# Minibinder substitutions against a DUF2493 domain-containing protein

Target, a DUF2493 domain-containing protein from a Thermoplasmata archaeon: MLNKEGKSMKIFIAHSLGLTNKAIKHAEALEAEGCETYVPGRDTPQHLSAKEIYKRNVEAIKEADEVHVIWDGTSQGTLFDLGAAYALGKPILIVYVKMRTWHSFLLEHVGEML

Starting minibinder, 87 residues: MSEEERRELEEARREGVEEIEELTEVVLSEEADEDYIREYRKSFGEALRAIRRSKSPKEAEEAFSEAFYVVAYALFQTRRRARERAQ

The binder lays its third helix across the target. Binder Phe76 sits among target Met1, Ile11, Leu30, His68 and Leu93, binder Phe68 covers target Ile94 and Val95, and binder Tyr69 and Tyr73 meet the target helix carrying His26. Binder Glu61, Phe64 and Ser65 follow the target loop from Tyr96 to Arg100, while Glu15 and Glu19, on the binder's first helix, form salt bridges with that arginine.

Every structure here is predicted, and every verdict on binding is computed from those structures rather than measured.

## 1. Phe64Gln

When Phe64Gln is applied, contact with the target should weaken. The binder's ring on helix 3 rests against target Arg100 and His103. Glutamine stays against Arg100 and hydrogen-bonds to it but loses His103, so the new bond apparently does not repay the lost aromatic surface. The starting design remains the running best.

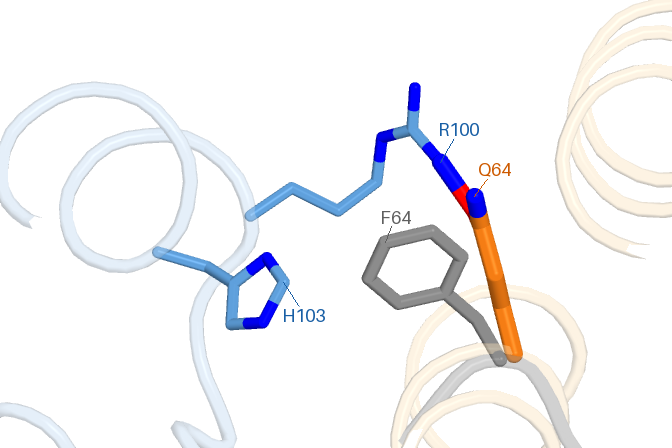
Phe64Gln beside target Arg100 and His103, with the old side chain gray, the new one orange and target residues blue. Dashes in these pictures mark polar contacts in a single prediction; the text goes by what most predictions agree on, which may be fewer bonds.

## 2. Leu23Arg

Against the target, the Leu23Arg variant is predicted to perform far better than the running best. Leucine on binder helix 1 has no lasting target contact, and arginine only grazes target Trp102 and Leu107. Elsewhere, binder Glu61 and Phe64 settle against target Met99, and binder Phe68 reaches target Val97. Binder Glu19 and Phe64 let go of target Arg100, and Phe64 also leaves target His103.

The gain may come from this rearrangement along the loop, since the arginine's own contacts hardly explain it. Leu23Arg is carried forward.

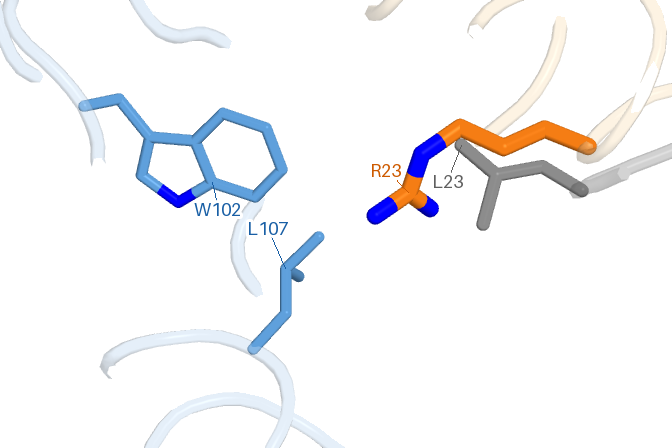
Leu23Arg with target Trp102 and Leu107.

## 3. Ala12Glu

The Ala12Glu change is predicted to hurt binding severely. Alanine on binder helix 1 lies just within reach of target Met99 and Arg100, and with glutamate the binder cannot be placed reliably. A nearby arginine might seem to invite an acid, but the larger, charged side chain may not fit here.

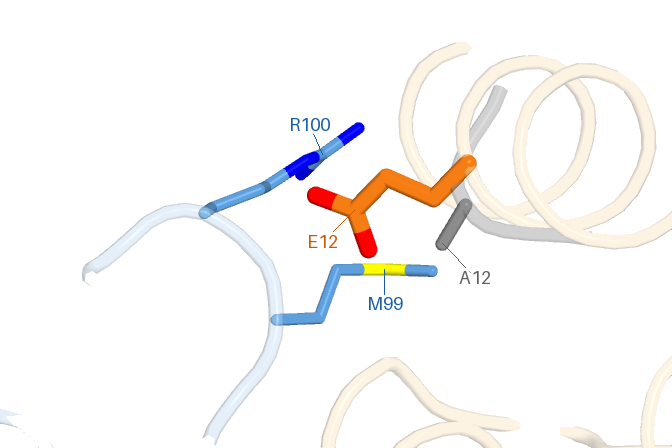
Ala12Glu laid onto the earlier design's pose, near target Met99 and Arg100.

## 4. Phe76Arg

Our model suggests that Phe76Arg greatly hinders recognition of the target. The binder's phenylalanine fills the largely nonpolar pocket of target Met1, Ile11, Leu30, His68 and Leu93. The variant has no dependable bound arrangement, plausibly because burying a charge among these side chains is costly.

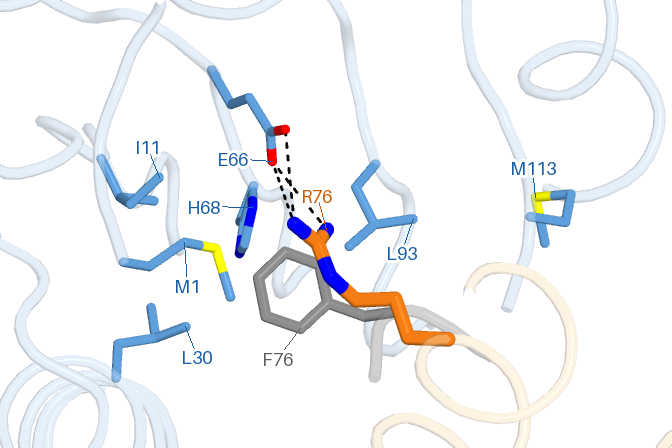
Phe76Arg among target Met1, Ile11, Leu30, His68 and Leu93.

## 5. Ala72Ser + Tyr73Phe

With Ala72Ser + Tyr73Phe, binding is expected to weaken. On binder helix 3, serine keeps alanine's contact with target Val95 and adds a hydrogen bond to the backbone of target Ile94. Phenylalanine keeps target His26 and Ala29 and extends to Leu30 and Glu33.

However, the binder shifts, breaking the bond from its Ser65 to the target Val97 backbone and the salt bridges from its Glu15 and Glu66 to target Arg100 and Lys22. These losses may outweigh the gains, though neither substitution can be blamed alone.

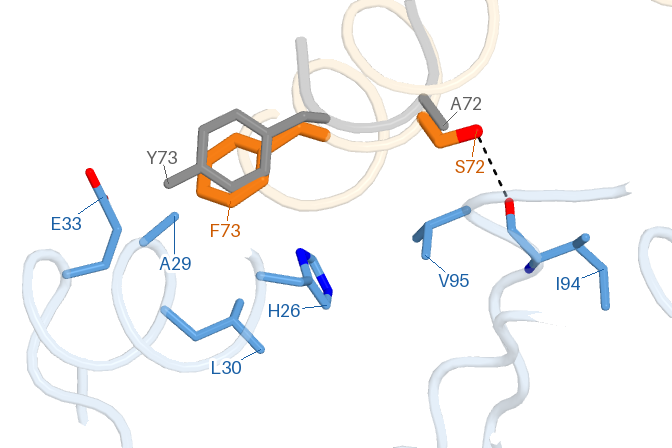
Ala72Ser + Tyr73Phe with target His26, Ala29, Leu30, Glu33, Ile94 and Val95.

## 6. Phe68Glu + Ala72Leu

The Phe68Glu + Ala72Leu variant performs far worse than the running best in the prediction. Binder Phe68 lies along target Ile94 to Val97, and binder Ala72 sits against target Val95. No trustworthy complex emerges after the change. Charge on a nonpolar surface, crowding by leucine, or both could be responsible.

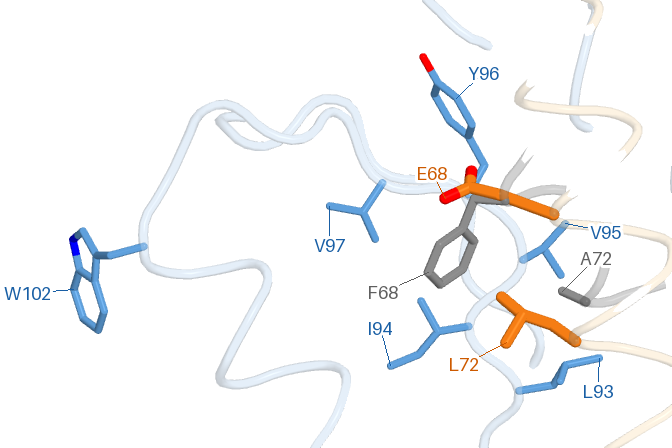
Phe68Glu + Ala72Leu beside target Leu93 to Val97 and Trp102.

## 7. Arg83Tyr

The Arg83Tyr change hurts modelled binding. Near the end of binder helix 3, arginine brushes target Glu66, whereas tyrosine brushes target Leu2 and Lys4. Farther off, binder Phe64 trades target Met99 for Arg100, and binder Phe68 loses target Val97. Removing a positive charge near an acid may matter, but such light contacts leave the cause uncertain.

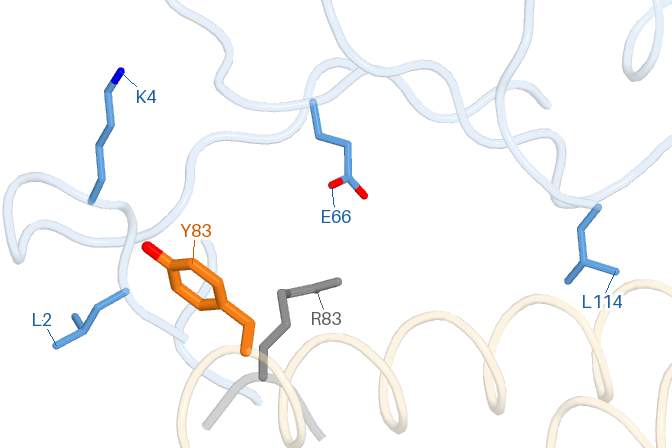
Arg83Tyr with target Leu2, Lys4, Glu66 and Leu114.

## 8. Phe68Asn

Our model suggests that Phe68Asn strongly hinders recognition. Asparagine hydrogen-bonds to the backbone of target Val95 but gives up the ring's packing from target Ile94 to Val97. With binder position 68 now changed alone, the likely lesson is that a small polar group cannot replace broad nonpolar coverage.

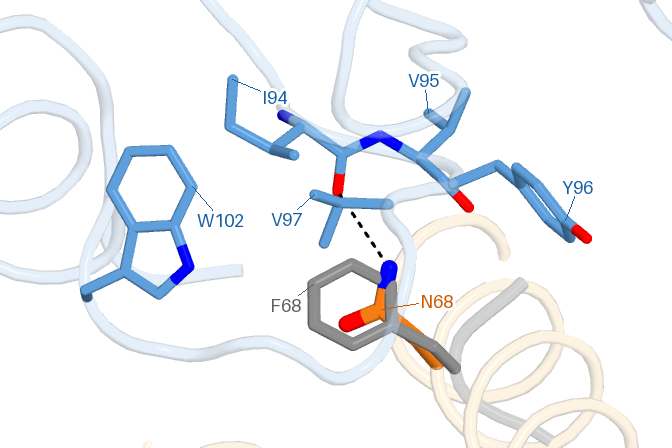
Phe68Asn beside target Ile94 to Val97 and Trp102.

## 9. Thr24Ser + Phe44Leu

When Thr24Ser + Phe44Leu is applied, binding is predicted to strengthen. Neither position, on binder helices 1 and 2 respectively, holds a target contact before or after. The binder nevertheless moves, and its Glu61 gains hydrogen bonds to target Tyr96 and the Met99 backbone, plus packing against Lys98. Binder Ser65 loses its bond to target Val97, binder Phe68 leaves that valine, and binder Glu66 parts from target Lys22.

The smaller side chains may alter how the binder's helices settle together, though their separate contributions are unknown. Both join Leu23Arg in the running best.

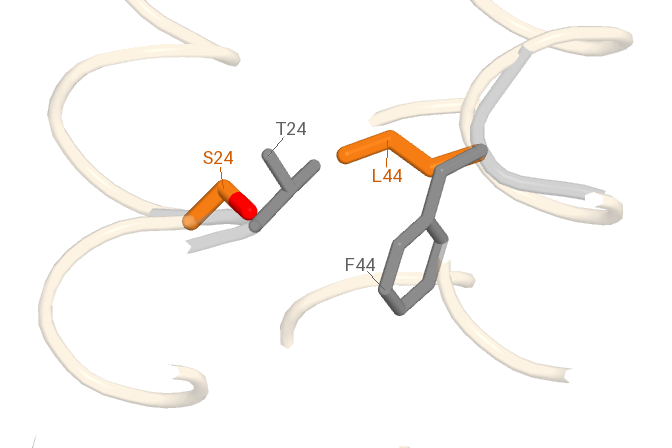
Thr24Ser + Phe44Leu, with no target residue close enough to be drawn.

## 10. Arg80Gln

The Arg80Gln variant is predicted to perform on par with the running best. Arginine on binder helix 3 leans on target Met1, and glutamine does likewise while adding target Met9. The charge seems dispensable for this contact. The running best keeps Arg80.

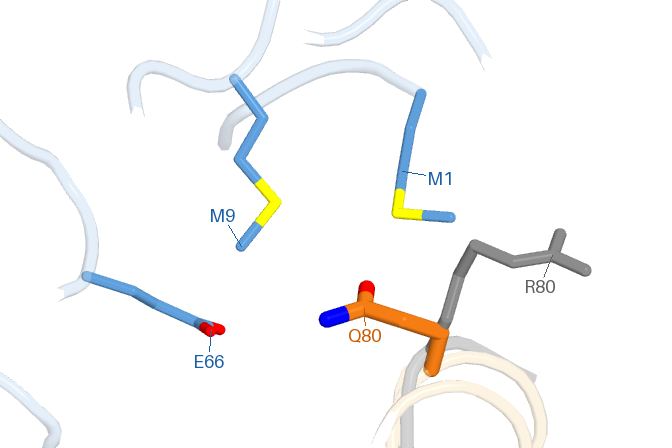
Arg80Gln with target Met1, Met9 and Glu66.

## 11. Ala12Glu + Ala60Phe

The Ala12Glu + Ala60Phe change sharply hurts predicted binding. Both binder alanines skim the target loop around Met99. Glutamate finds no stable partner, while phenylalanine on helix 3 meets target Arg100. The binder shifts, its Glu19 replaces its Glu15 in the salt bridge to that arginine, and its Glu61 loses target Tyr96 and Lys98. Ala12Glu was damaging alone in variant 3 and may be so again, but the effect of Ala60Phe is unresolved.

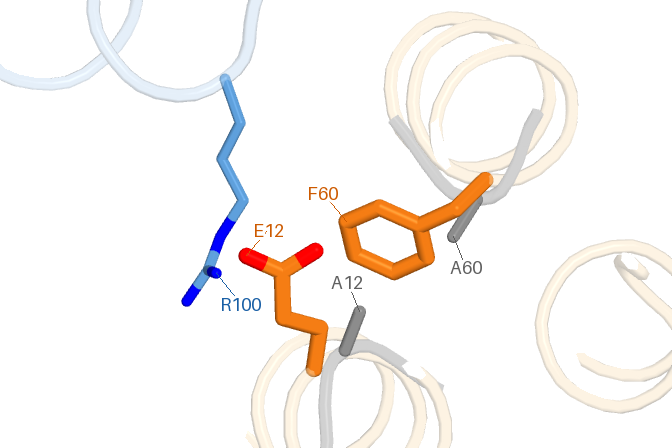
Ala12Glu + Ala60Phe near target Arg100, with the old binder laid onto the new pose.

## 12. Tyr69Trp

Our model suggests that Tyr69Trp greatly impairs recognition. The binder's tyrosine hydrogen-bonds to target His26 and nestles against both His26 and Val95. With tryptophan, the binder's placement becomes uncertain. The bulkier ring lacks the hydroxyl and probably cannot reproduce that fit.

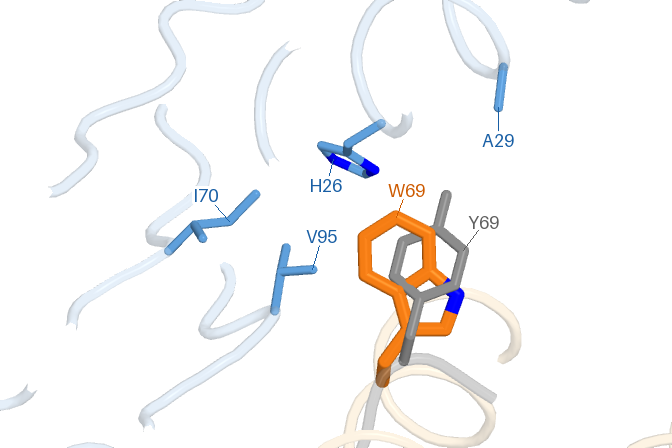
Tyr69Trp with target His26, Ala29, Ile70 and Val95.

## 13. Phe68His + Val70Met

With Phe68His + Val70Met, binding is expected to weaken greatly. Histidine retains target Ile94 and Val95, bonds to the Ile94 backbone and exchanges target Tyr96 for Met113. Binder position 70 makes no consistent target contact with either side chain. The binder shifts, and its Glu61 loses both hydrogen bonds to the target loop. Polarity at 68 is the likelier cause given variant 8, although Val70Met is not tested separately.

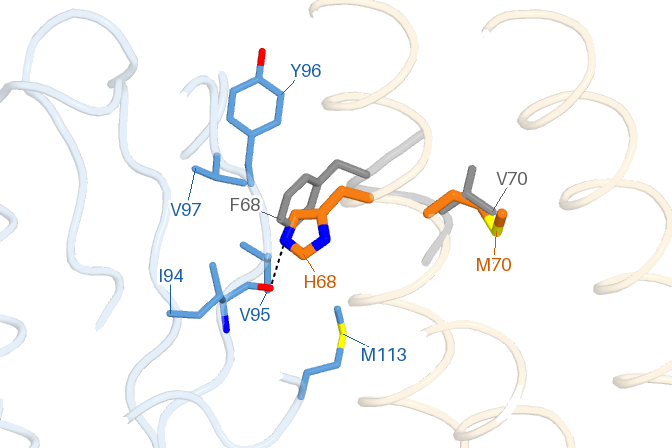
Phe68His + Val70Met with target Ile94 to Val97 and Met113.

## 14. Ser65Gln

The Ser65Gln variant is computed to perform far worse than the running best. The binder's serine hydrogen-bonds to target Lys22 and sits against Tyr96. Glutamine drops that bond, keeps Tyr96, and adds target Lys98 and a bond to the Val97 backbone. Meanwhile, binder Glu61 loses its bonds to target Tyr96 and Met99, suggesting that the longer side chain displaces a more valuable neighbor.

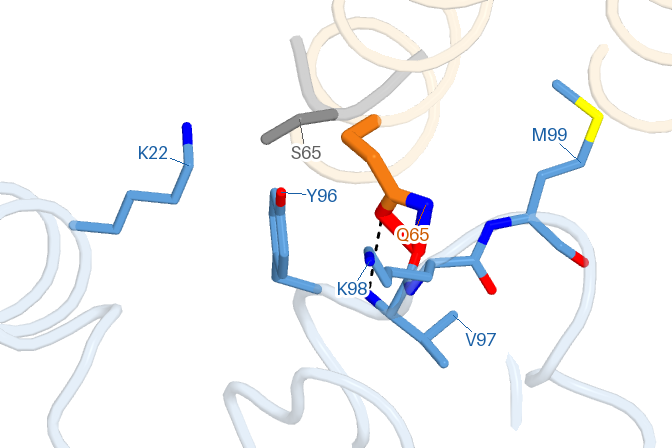
Ser65Gln with target Lys22 and Tyr96 to Met99.

## 15. Glu61Asp

The Glu61Asp change is predicted to hurt binding badly. The binder's glutamate bonds to target Tyr96 and the Met99 backbone while lying against Lys98 and Met99. Aspartate instead forms a salt bridge with target Arg100, and in the shifted complex binder Phe64 leaves target Tyr96 and Met99. The charge is unchanged, so the shorter reach is the probable cause.

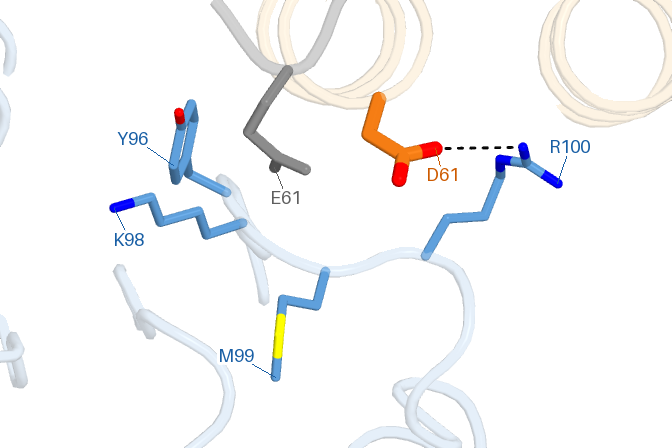
Glu61Asp with target Tyr96, Lys98, Met99 and Arg100.

## 16. Arg23Ile + Phe76Met

Our model suggests that Arg23Ile + Phe76Met severely hinders recognition. In the running best, binder Arg23 forms a salt bridge with target Glu108, which isoleucine exchanges for contact with target Met113. Methionine at binder position 76 keeps target Leu30 and Leu93 but misses Met1, Ile11 and His68. The binder also moves, and its Glu61 loses its hydrogen bonds. Either the missing charge pair or the underfilled pocket could account for the drop.

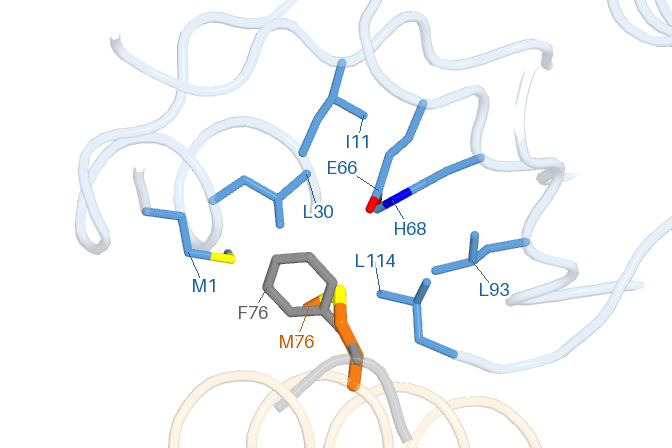
Phe76Met among target Met1, Ile11, Leu30, His68 and Leu93.

## The resulting design and the target's preferences

The best design overall is variant 9, carrying Leu23Arg + Thr24Ser + Phe44Leu, and it is predicted to bind far better than the start.

Its sequence: MSEEERRELEEARREGVEEIEERSEVVLSEEADEDYIREYRKSLGEALRAIRRSKSPKEAEEAFSEAFYVVAYALFQTRRRARERAQ

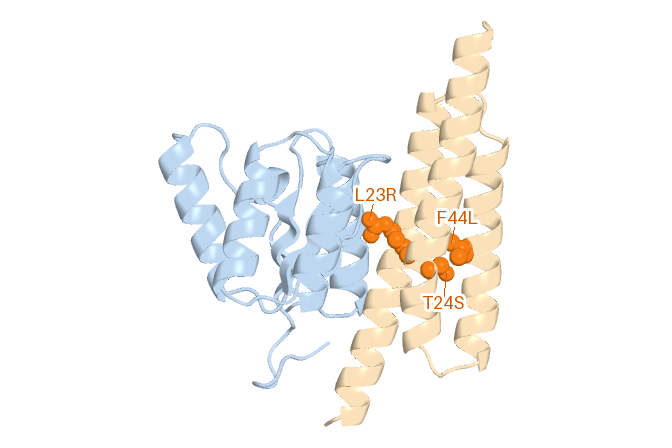
The whole final complex, with the target pale blue, the binder pale orange and the side chains from Leu23Arg + Thr24Ser + Phe44Leu as orange spheres.

The predictions favor an aromatic face on binder helix 3: Phe76 in the nonpolar pocket, Phe68 over target Ile94 to Tyr96, Tyr69 bonded to target His26, and Phe64 against target Tyr96 and Met99. Beside the target loop, they favor glutamate's full reach at binder position 61 and a small serine at 65. Away from this face, they prefer binder Ala12, Arg23 within reach of target Glu108, and Ser24 with Leu44, a pair that seems to act indirectly. Binder position 80 accepts arginine or glutamine, while 83 does better with arginine than tyrosine.

The predictions disfavor polar or charged replacements for the binder's interface phenylalanines, tryptophan at 69, glutamine at 65, aspartate at 61 and glutamate at 12. Several variants gain a hydrogen bond or salt bridge and still fare worse, so the models favor preserving the aromatic packing and the hold of binder Glu61 on the loop over adding a polar contact at their expense.